# Fitting a minibinder to a helical patch on a Dabb family protein

This site asks a binder to cover nonpolar surface without stranding the charged groups around it. The target, a bacterial Dabb family protein, presents alanines, leucines and a methionine among acidic and basic side chains, which are costly to pull out of water unless they find partners.

Target sequence: MGLPSIENRTVGDCIKHIVMWSVAGANETEKDQAAAAIKLRFEGLRGLIPGLLHLEIGVDFSRVSYACDVVLYSEFSSKEALAAYATHPAHLKVRDELEGMRIARHQVDYVQDGEAVASSSGRALSSAV

Starting 63-residue minibinder: QKYKSPEEAANAGFRIFYYAEQAGDLAAAKREFEALIKEAEKSFPNNPEAYSFIYFIFRFLFQ

A model of the two together, with the target as the first chain:
Amino acid sequence: MGLPSIENRTVGDCIKHIVMWSVAGANETEKDQAAAAIKLRFEGLRGLIPGLLHLEIGVDFSRVSYACDVVLYSEFSSKEALAAYATHPAHLKVRDELEGMRIARHQVDYVQDGEAVASSSGRALSSAV
Amino acid sequence: QKYKSPEEAANAGFRIFYYAEQAGDLAAAKREFEALIKEAEKSFPNNPEAYSFIYFIFRFLFQ
Repeated sequence: MGLPSIENRTVGDCIKHIVMWSVAGANETEKDQAAAAIKLRFEGLRGLIPGLLHLEIGVDFSRVSYACDVVLYSEFSSKEALAAYATHPAHLKVRDELEGMRIARHQVDYVQDGEAVASSSGRALSSAV
Repeated sequence: QKYKSPEEAANAGFRIFYYAEQAGDLAAAKREFEALIKEAEKSFPNNPEAYSFIYFIFRFLFQ
């Protein structure tokens, strides 16, 4: 009874690449427009980058003094895919287009502990935690 | 008509700037972007937020 490697598991190294920026803008409206432009251009990379599994631009709503304005949340199939993304022409084009719109940068790259499935299923149903 | 959505028009604006920066001819790109803004106003006459967004991109890229 060979259990299939179910769900095609994103087992192994699911790499999280998370970047936060402050955005340019003289007022709240201009910052919102900058965030929208960043969202438009980065989310346009979906489907164009080998090994990019997920990409999302989030816009901060808290507005506390230590908050960044936008976050890029992305997932890659491997560290090699992330490295290739850094120099991928489509990504470099977006970075060039947005130069100056993003003014402070903070970043965390980490390996997800996605293999913590204790036993039987545990994929999306890890609510058993 | 020329653009099916504000996003399509905005993306066209970024392409204009990107290729002009690579070619070193920002003045021609500025004129082309200004034409894009007029076209967006015709494409979305009842959506001022759409062309305000495109105009913001223009101001940002060309100062």

None of these binders has been made or assayed, so every structure and outcome is a prediction.

The starting binder uses two helices. On its helix 1, Glu7 and Asn11 lie against target Leu40, and Asn11 hydrogen-bonds to target Arg41. Binder Phe14 nestles among target Arg41, Glu97 and Leu98, while binder Tyr18 meets target Lys93. On binder helix 3, Ser52, Phe53, Phe56, Arg59 and Phe60 face the target's Glu30 to Ala37 stretch and its Gly100 and Met101 loop.

All swaps are in the binder. Each candidate is built on the best design so far and compared with it.

## The contact faces of helices 1 and 3

F14L ranks lower than the start. Leucine stays hydrophobic but lacks the flat ring that lies against target Arg41, Glu97 and Leu98. The model cannot place this candidate reliably, so here, as wherever placement is uncertain, the explanation is an inference from the old contacts.

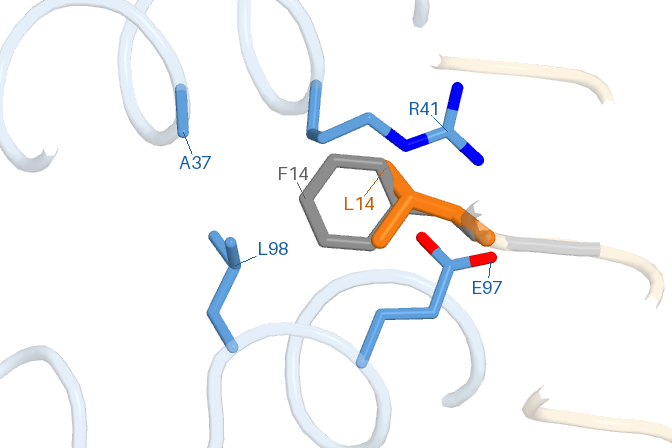
F14L is overlaid on the earlier pose, with the old side chain gray, the new one orange, and target Ala37, Arg41, Glu97 and Leu98 blue. Only one of the repeated predictions is pictured each time, with dashes for its possible hydrogen bonds; only those that persist from model to model count as bonds in the text.

F14N with R59K is predicted to be harmful, and no dependable pose emerges. Asparagine gives up the ring's packing, while lysine keeps the charge but may reproduce the salt bridge to target Glu30 poorly. Either could be responsible.

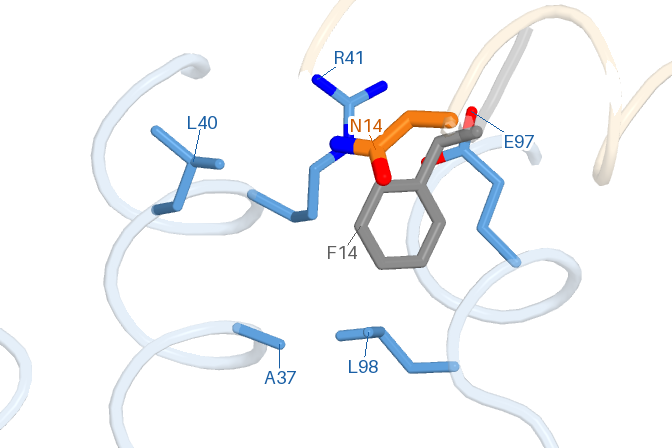
F14N is overlaid on the earlier pose near target Arg41, Glu97 and Leu98.

Pairing A10I with F56I also ranks lower, with uncertain placement. Binder Ala10 only grazes target Leu40, whereas binder Phe56 spans target Glu30, Gln33, Ala34 and Met101. Isoleucine may crowd the first site or fail to bridge the second.

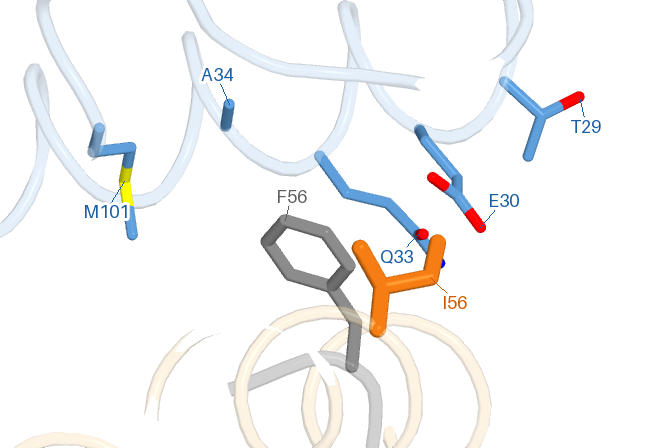
F56I is overlaid on the earlier pose beside target Glu30, Gln33, Ala34 and Met101.

With E7W and Y19E, the design is less likely to bind, by the model. A bulky ring replaces the glutamate beside target Leu40, and an acid replaces a tyrosine with no lasting contact. The pose is unresolved, but extra negative charge may suit this acid-rich site badly.

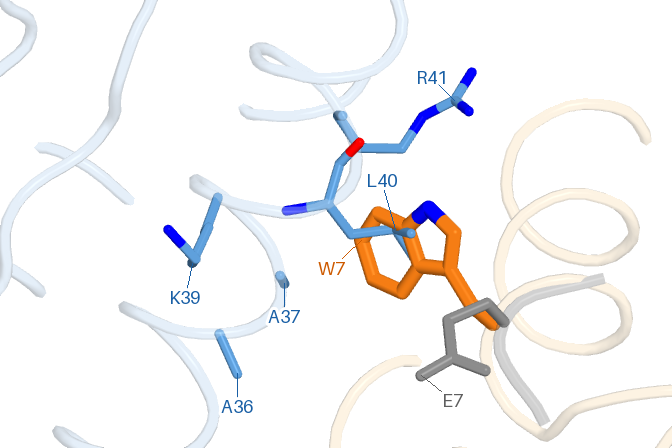
E7W is overlaid on the earlier pose near target Lys39, Leu40 and Arg41.

E7G plus Y19W, at the same positions, ranks lower and has no clear pose. Glycine removes the side chain touching target Leu40 and tends to loosen helices, though the tryptophan could also contribute.

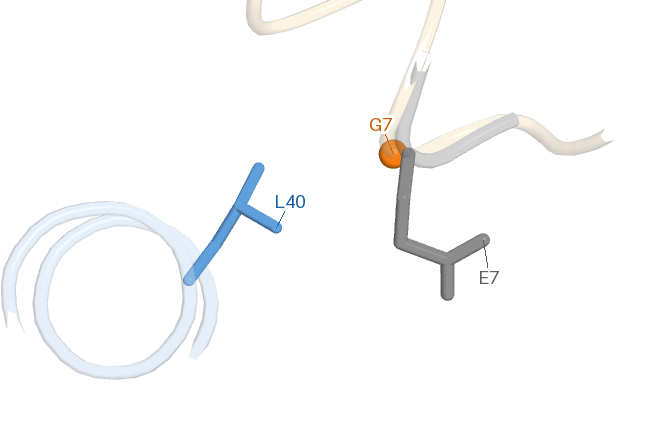
E7G is overlaid on the earlier pose next to target Leu40.

The combination of E21N and F60Y is predicted to be harmful. Binder Glu21 has no regular partner, but binder Phe60 rests on target Gly100 and Met101, where an added hydroxyl might be buried without a hydrogen bond. The modelled complex is too uncertain to confirm that.

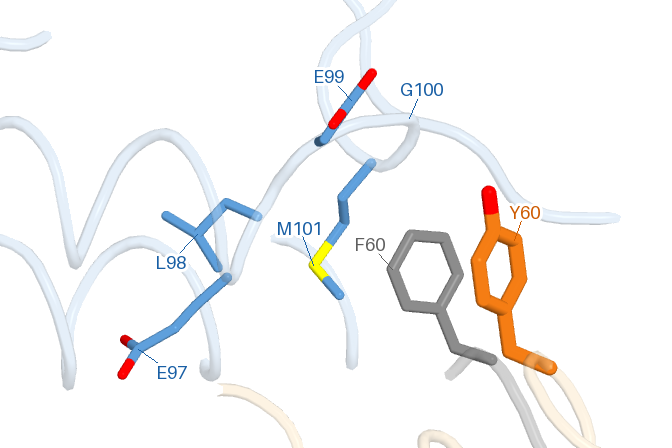
F60Y is overlaid on the earlier pose by target Leu98, Gly100 and Met101.

F53V alone ranks lower and leaves the docking in doubt. The phenylalanine covers target Gln33, Ala36 and Ala37. Because alanines project so little, the binder must supply the reach, and valine is probably too short.

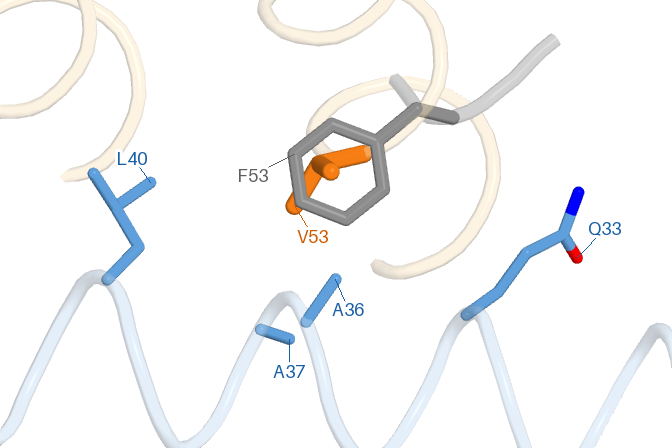
F53V is shown with target Gln33, Ala36, Ala37 and Leu40.

N11Y with A28K makes binding less likely, by the model, and gives no trustworthy pose. Binder Ala28, on helix 2, has no stable target contact. Suspicion therefore falls on losing the compact amide that hydrogen-bonds to target Arg41. The start remains the best design so far.

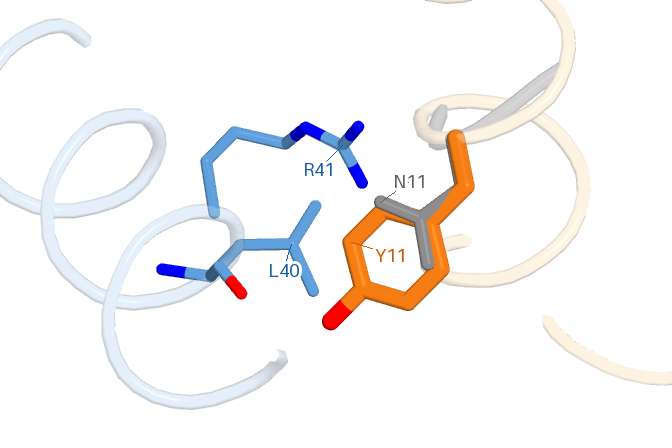
N11Y is overlaid on the earlier pose beside target Leu40 and Arg41.

## The edge near target Asp96 and Glu99

E21K with Q63R ranks far higher, and both swaps are carried forward. Neither old residue holds a target contact. Now binder Lys21 brushes target Asp96 and Glu99, and binder Arg63 hydrogen-bonds to the backbone of that same Glu99. More positive charge near an acidic edge plausibly helps, as may the hydrogen bond, but neither swap can be credited alone.

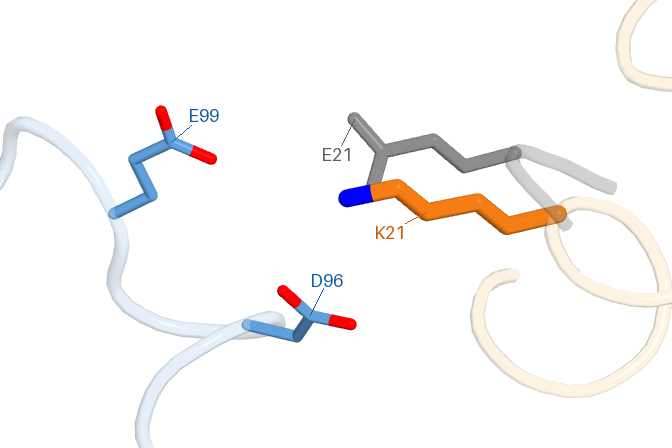
E21K is shown with target Asp96 and Glu99.

## Helix 3 and its neighbours

N11K with F53L is predicted to be very harmful, and the pose becomes unreliable. Lysine puts a positive charge where asparagine bonded to the positive target Arg41. Leucine may also cover target Ala36 and Ala37 less fully than a ring.

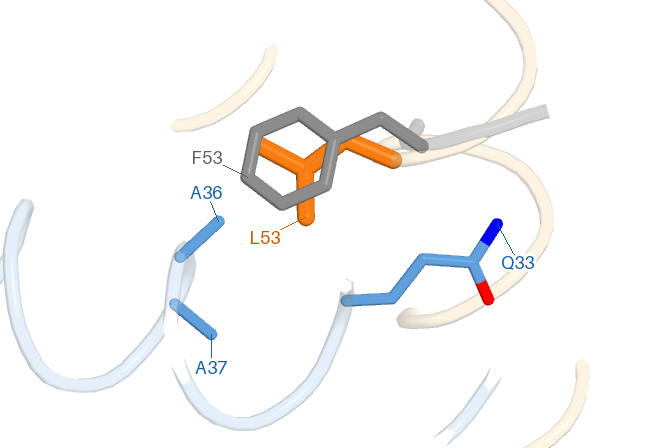
F53L appears beside target Gln33, Ala36 and Ala37.

S52Y and F56D together rank far lower, with no settled placement. The serine that hydrogen-bonds to target Gln33 is gone. Aspartate, meanwhile, removes the ring from target Met101 and would bring a like charge toward target Glu30.

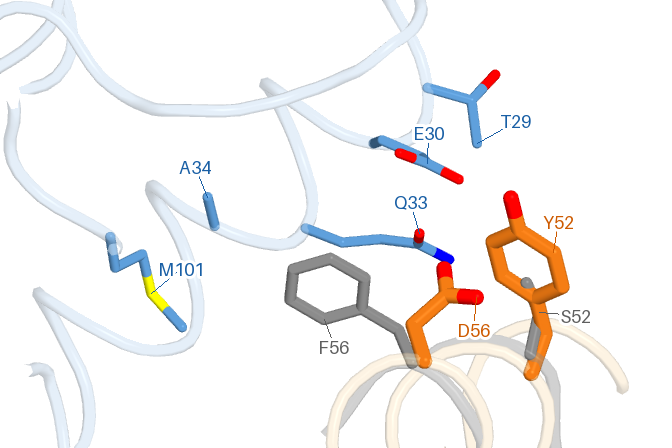
F56D and S52Y are overlaid on the earlier pose near target Glu30, Gln33 and Met101.

The candidate carrying F53Y and R59H is much less likely to bind, by the model. Its pose is doubtful, but the target's alanine side chains offer a hydroxyl no partner. Histidine, shorter than arginine and mostly neutral, is also a poor substitute in the salt bridge to target Glu30.

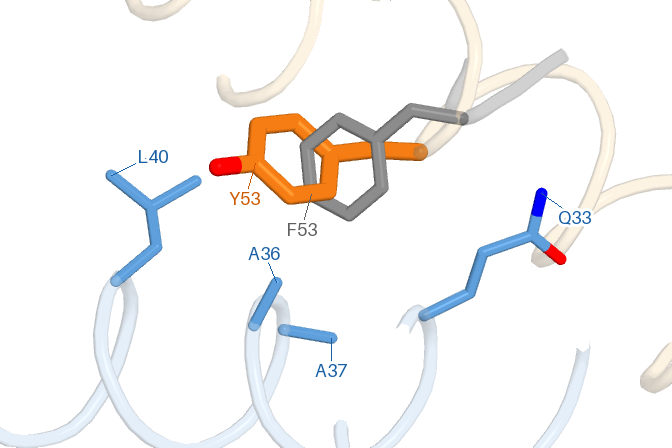
F53Y is drawn with target Gln33, Ala36, Ala37 and Leu40.

F56V plus R63A ranks far lower and cannot be positioned with confidence. Valine shrinks the side chain that spans the target's helix and Met101, and alanine cannot make the arginine's bond to target Glu99. Both losses may count.

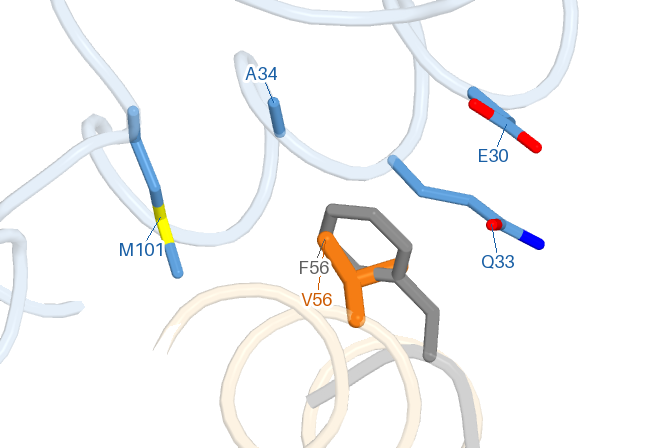
F56V appears with target Glu30, Gln33, Ala34 and Met101.

L61M, a conservative swap, is predicted to be very harmful. Both side chains only skim target Glu97, and binder Phe60 even gains contact with target Glu99. The contacts do not explain this result.

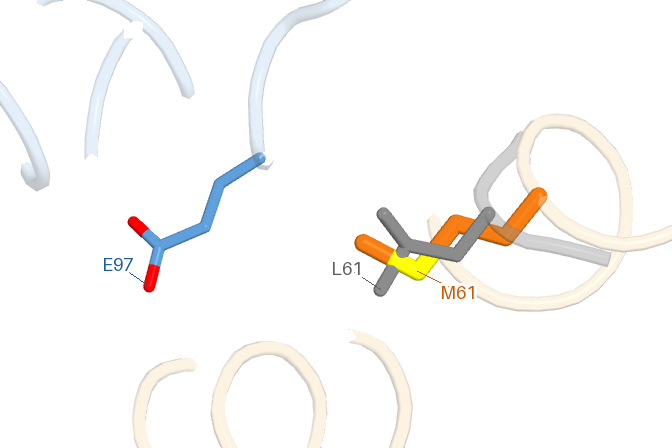
L61M is shown next to target Glu97.

## Helix 1 opposite target Lys93 to Leu98

F17W ranks far higher and joins the best design so far. The phenylalanine makes no persistent contact, whereas tryptophan lies against target Asp96 and Glu97, and binder Tyr18 now reaches that Asp96 too. The larger ring system probably closes a gap, a reminder that charged residues also offer surface for packing.

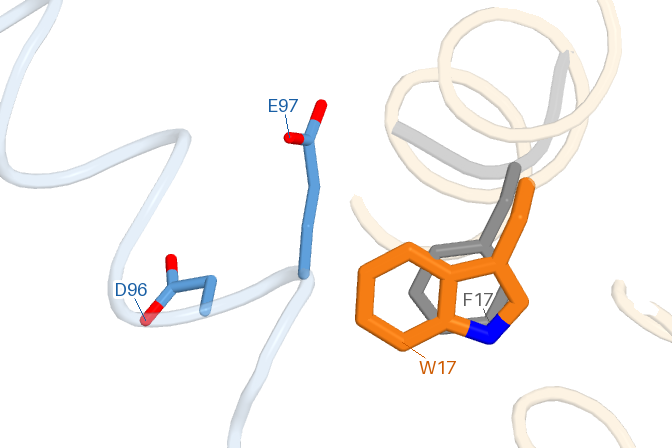
F17W is shown with target Asp96 and Glu97.

F14N with W17R makes binding much less likely, by the model, and leaves no credible pose. Arginine might seem a match for target Asp96 and Glu97, but any attraction apparently fails to offset losing both rings. Since F14N also appears in an earlier lower-ranked pair, arginine cannot be blamed alone.

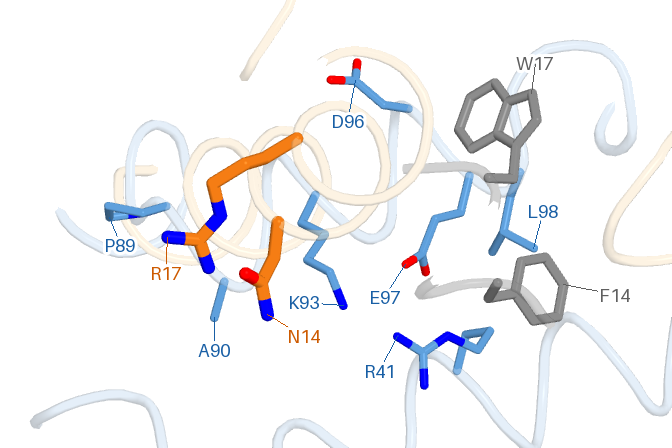
F14N and W17R are overlaid on the earlier pose near target Arg41, Asp96, Glu97 and Leu98.

F14Q together with F60G ranks far lower, and its placement is unclear. Both phenylalanines touch target Leu98 in the best design so far, so the pair probably uncovers that leucine. Glycine may also destabilize binder helix 3.

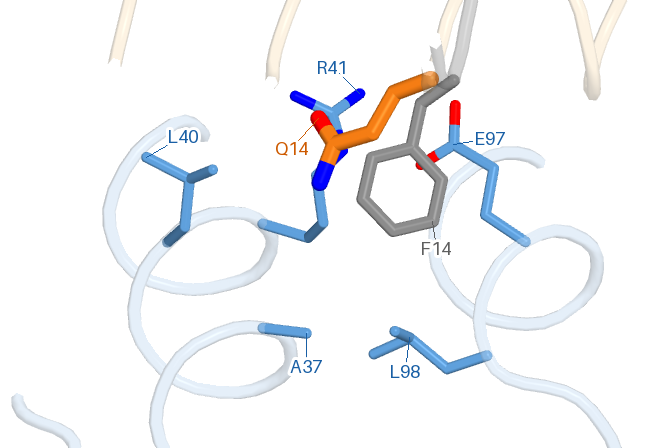
F14Q is overlaid on the earlier pose beside target Arg41, Glu97 and Leu98.

F14I with L61D is predicted to be very harmful, again without a firm pose. Branched isoleucine is a poor mimic of a flat ring, and aspartate would put an acid where leucine grazes target Glu97.

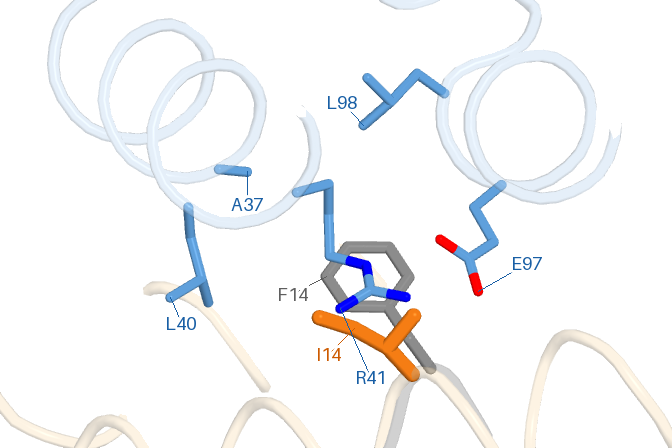
F14I is overlaid on the earlier pose among target Arg41, Glu97 and Leu98.

R15D with S43Q ranks higher, and both are kept. Binder Arg15 has no steady partner, but Asp15 forms a salt bridge with target Lys93, which binder Tyr19 now also contacts. This seems to outweigh having the like charge of target Glu97 nearby. Binder position 43 makes no consistent contact before or after, so R15D is the likelier cause, although it is never tried alone.

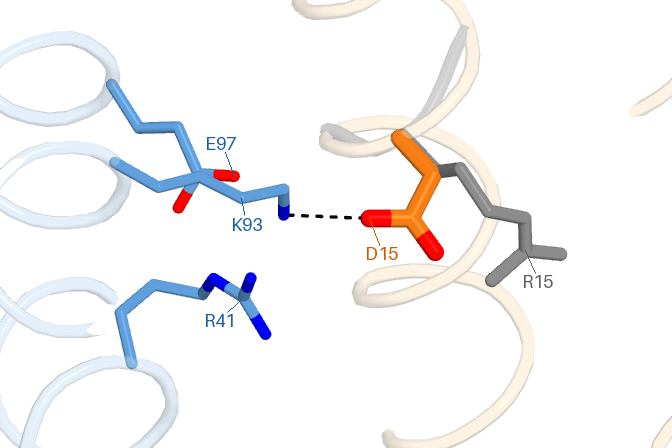
R15D is shown with target Arg41, Lys93 and Glu97.

## The whole interface

The best design overall carries R15D, F17W, E21K, S43Q and Q63R. It ranks far higher than the start, and its interface is predicted with confidence.

Final sequence: QKYKSPEEAANAGFDIWYYAKQAGDLAAAKREFEALIKEAEKQFPNNPEAYSFIYFIFRFLFR

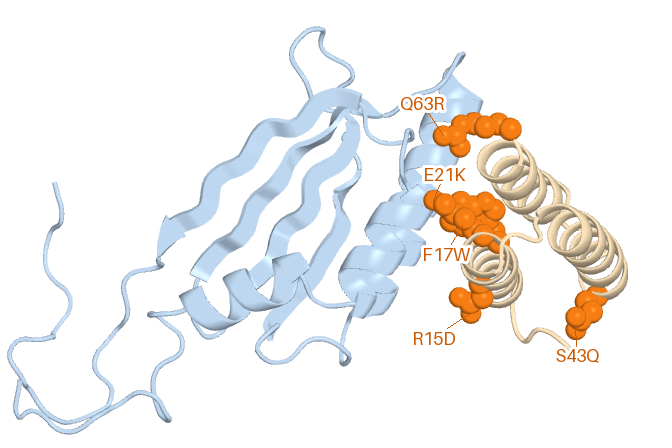
The final complex shows the target in pale blue and the binder in pale orange, with side chains that differ from the start as orange spheres.

The predictions favor an aromatic centre: binder Phe14 against target Arg41, Glu97 and Leu98, binder Phe53 over target Ala36 and Ala37, and binder Phe56 and Phe60 around target Met101. Tryptophan at binder position 17 extends this surface onto target Asp96 and Glu97. Single swaps support positions 14, 17 and 53, while the case for 56 and 60 rests on paired swaps.

Around that centre, the favored binder keeps compact hydrogen-bonding residues, Asn11 and Ser52, for target Arg41 and Gln33, and its Glu7 stays against target Leu40. Its Asp15, Tyr18 and Tyr19 meet target Lys93, and its Arg63 reaches the backbone of target Glu99. The starting salt bridge from binder Arg59 is absent from the final interface, so it may be less central.

The predictions argue against shrinking the central rings, making them polar, or replacing binder Leu61. They favor matching charges to their local partners at the rim while leaving the aromatic packing intact.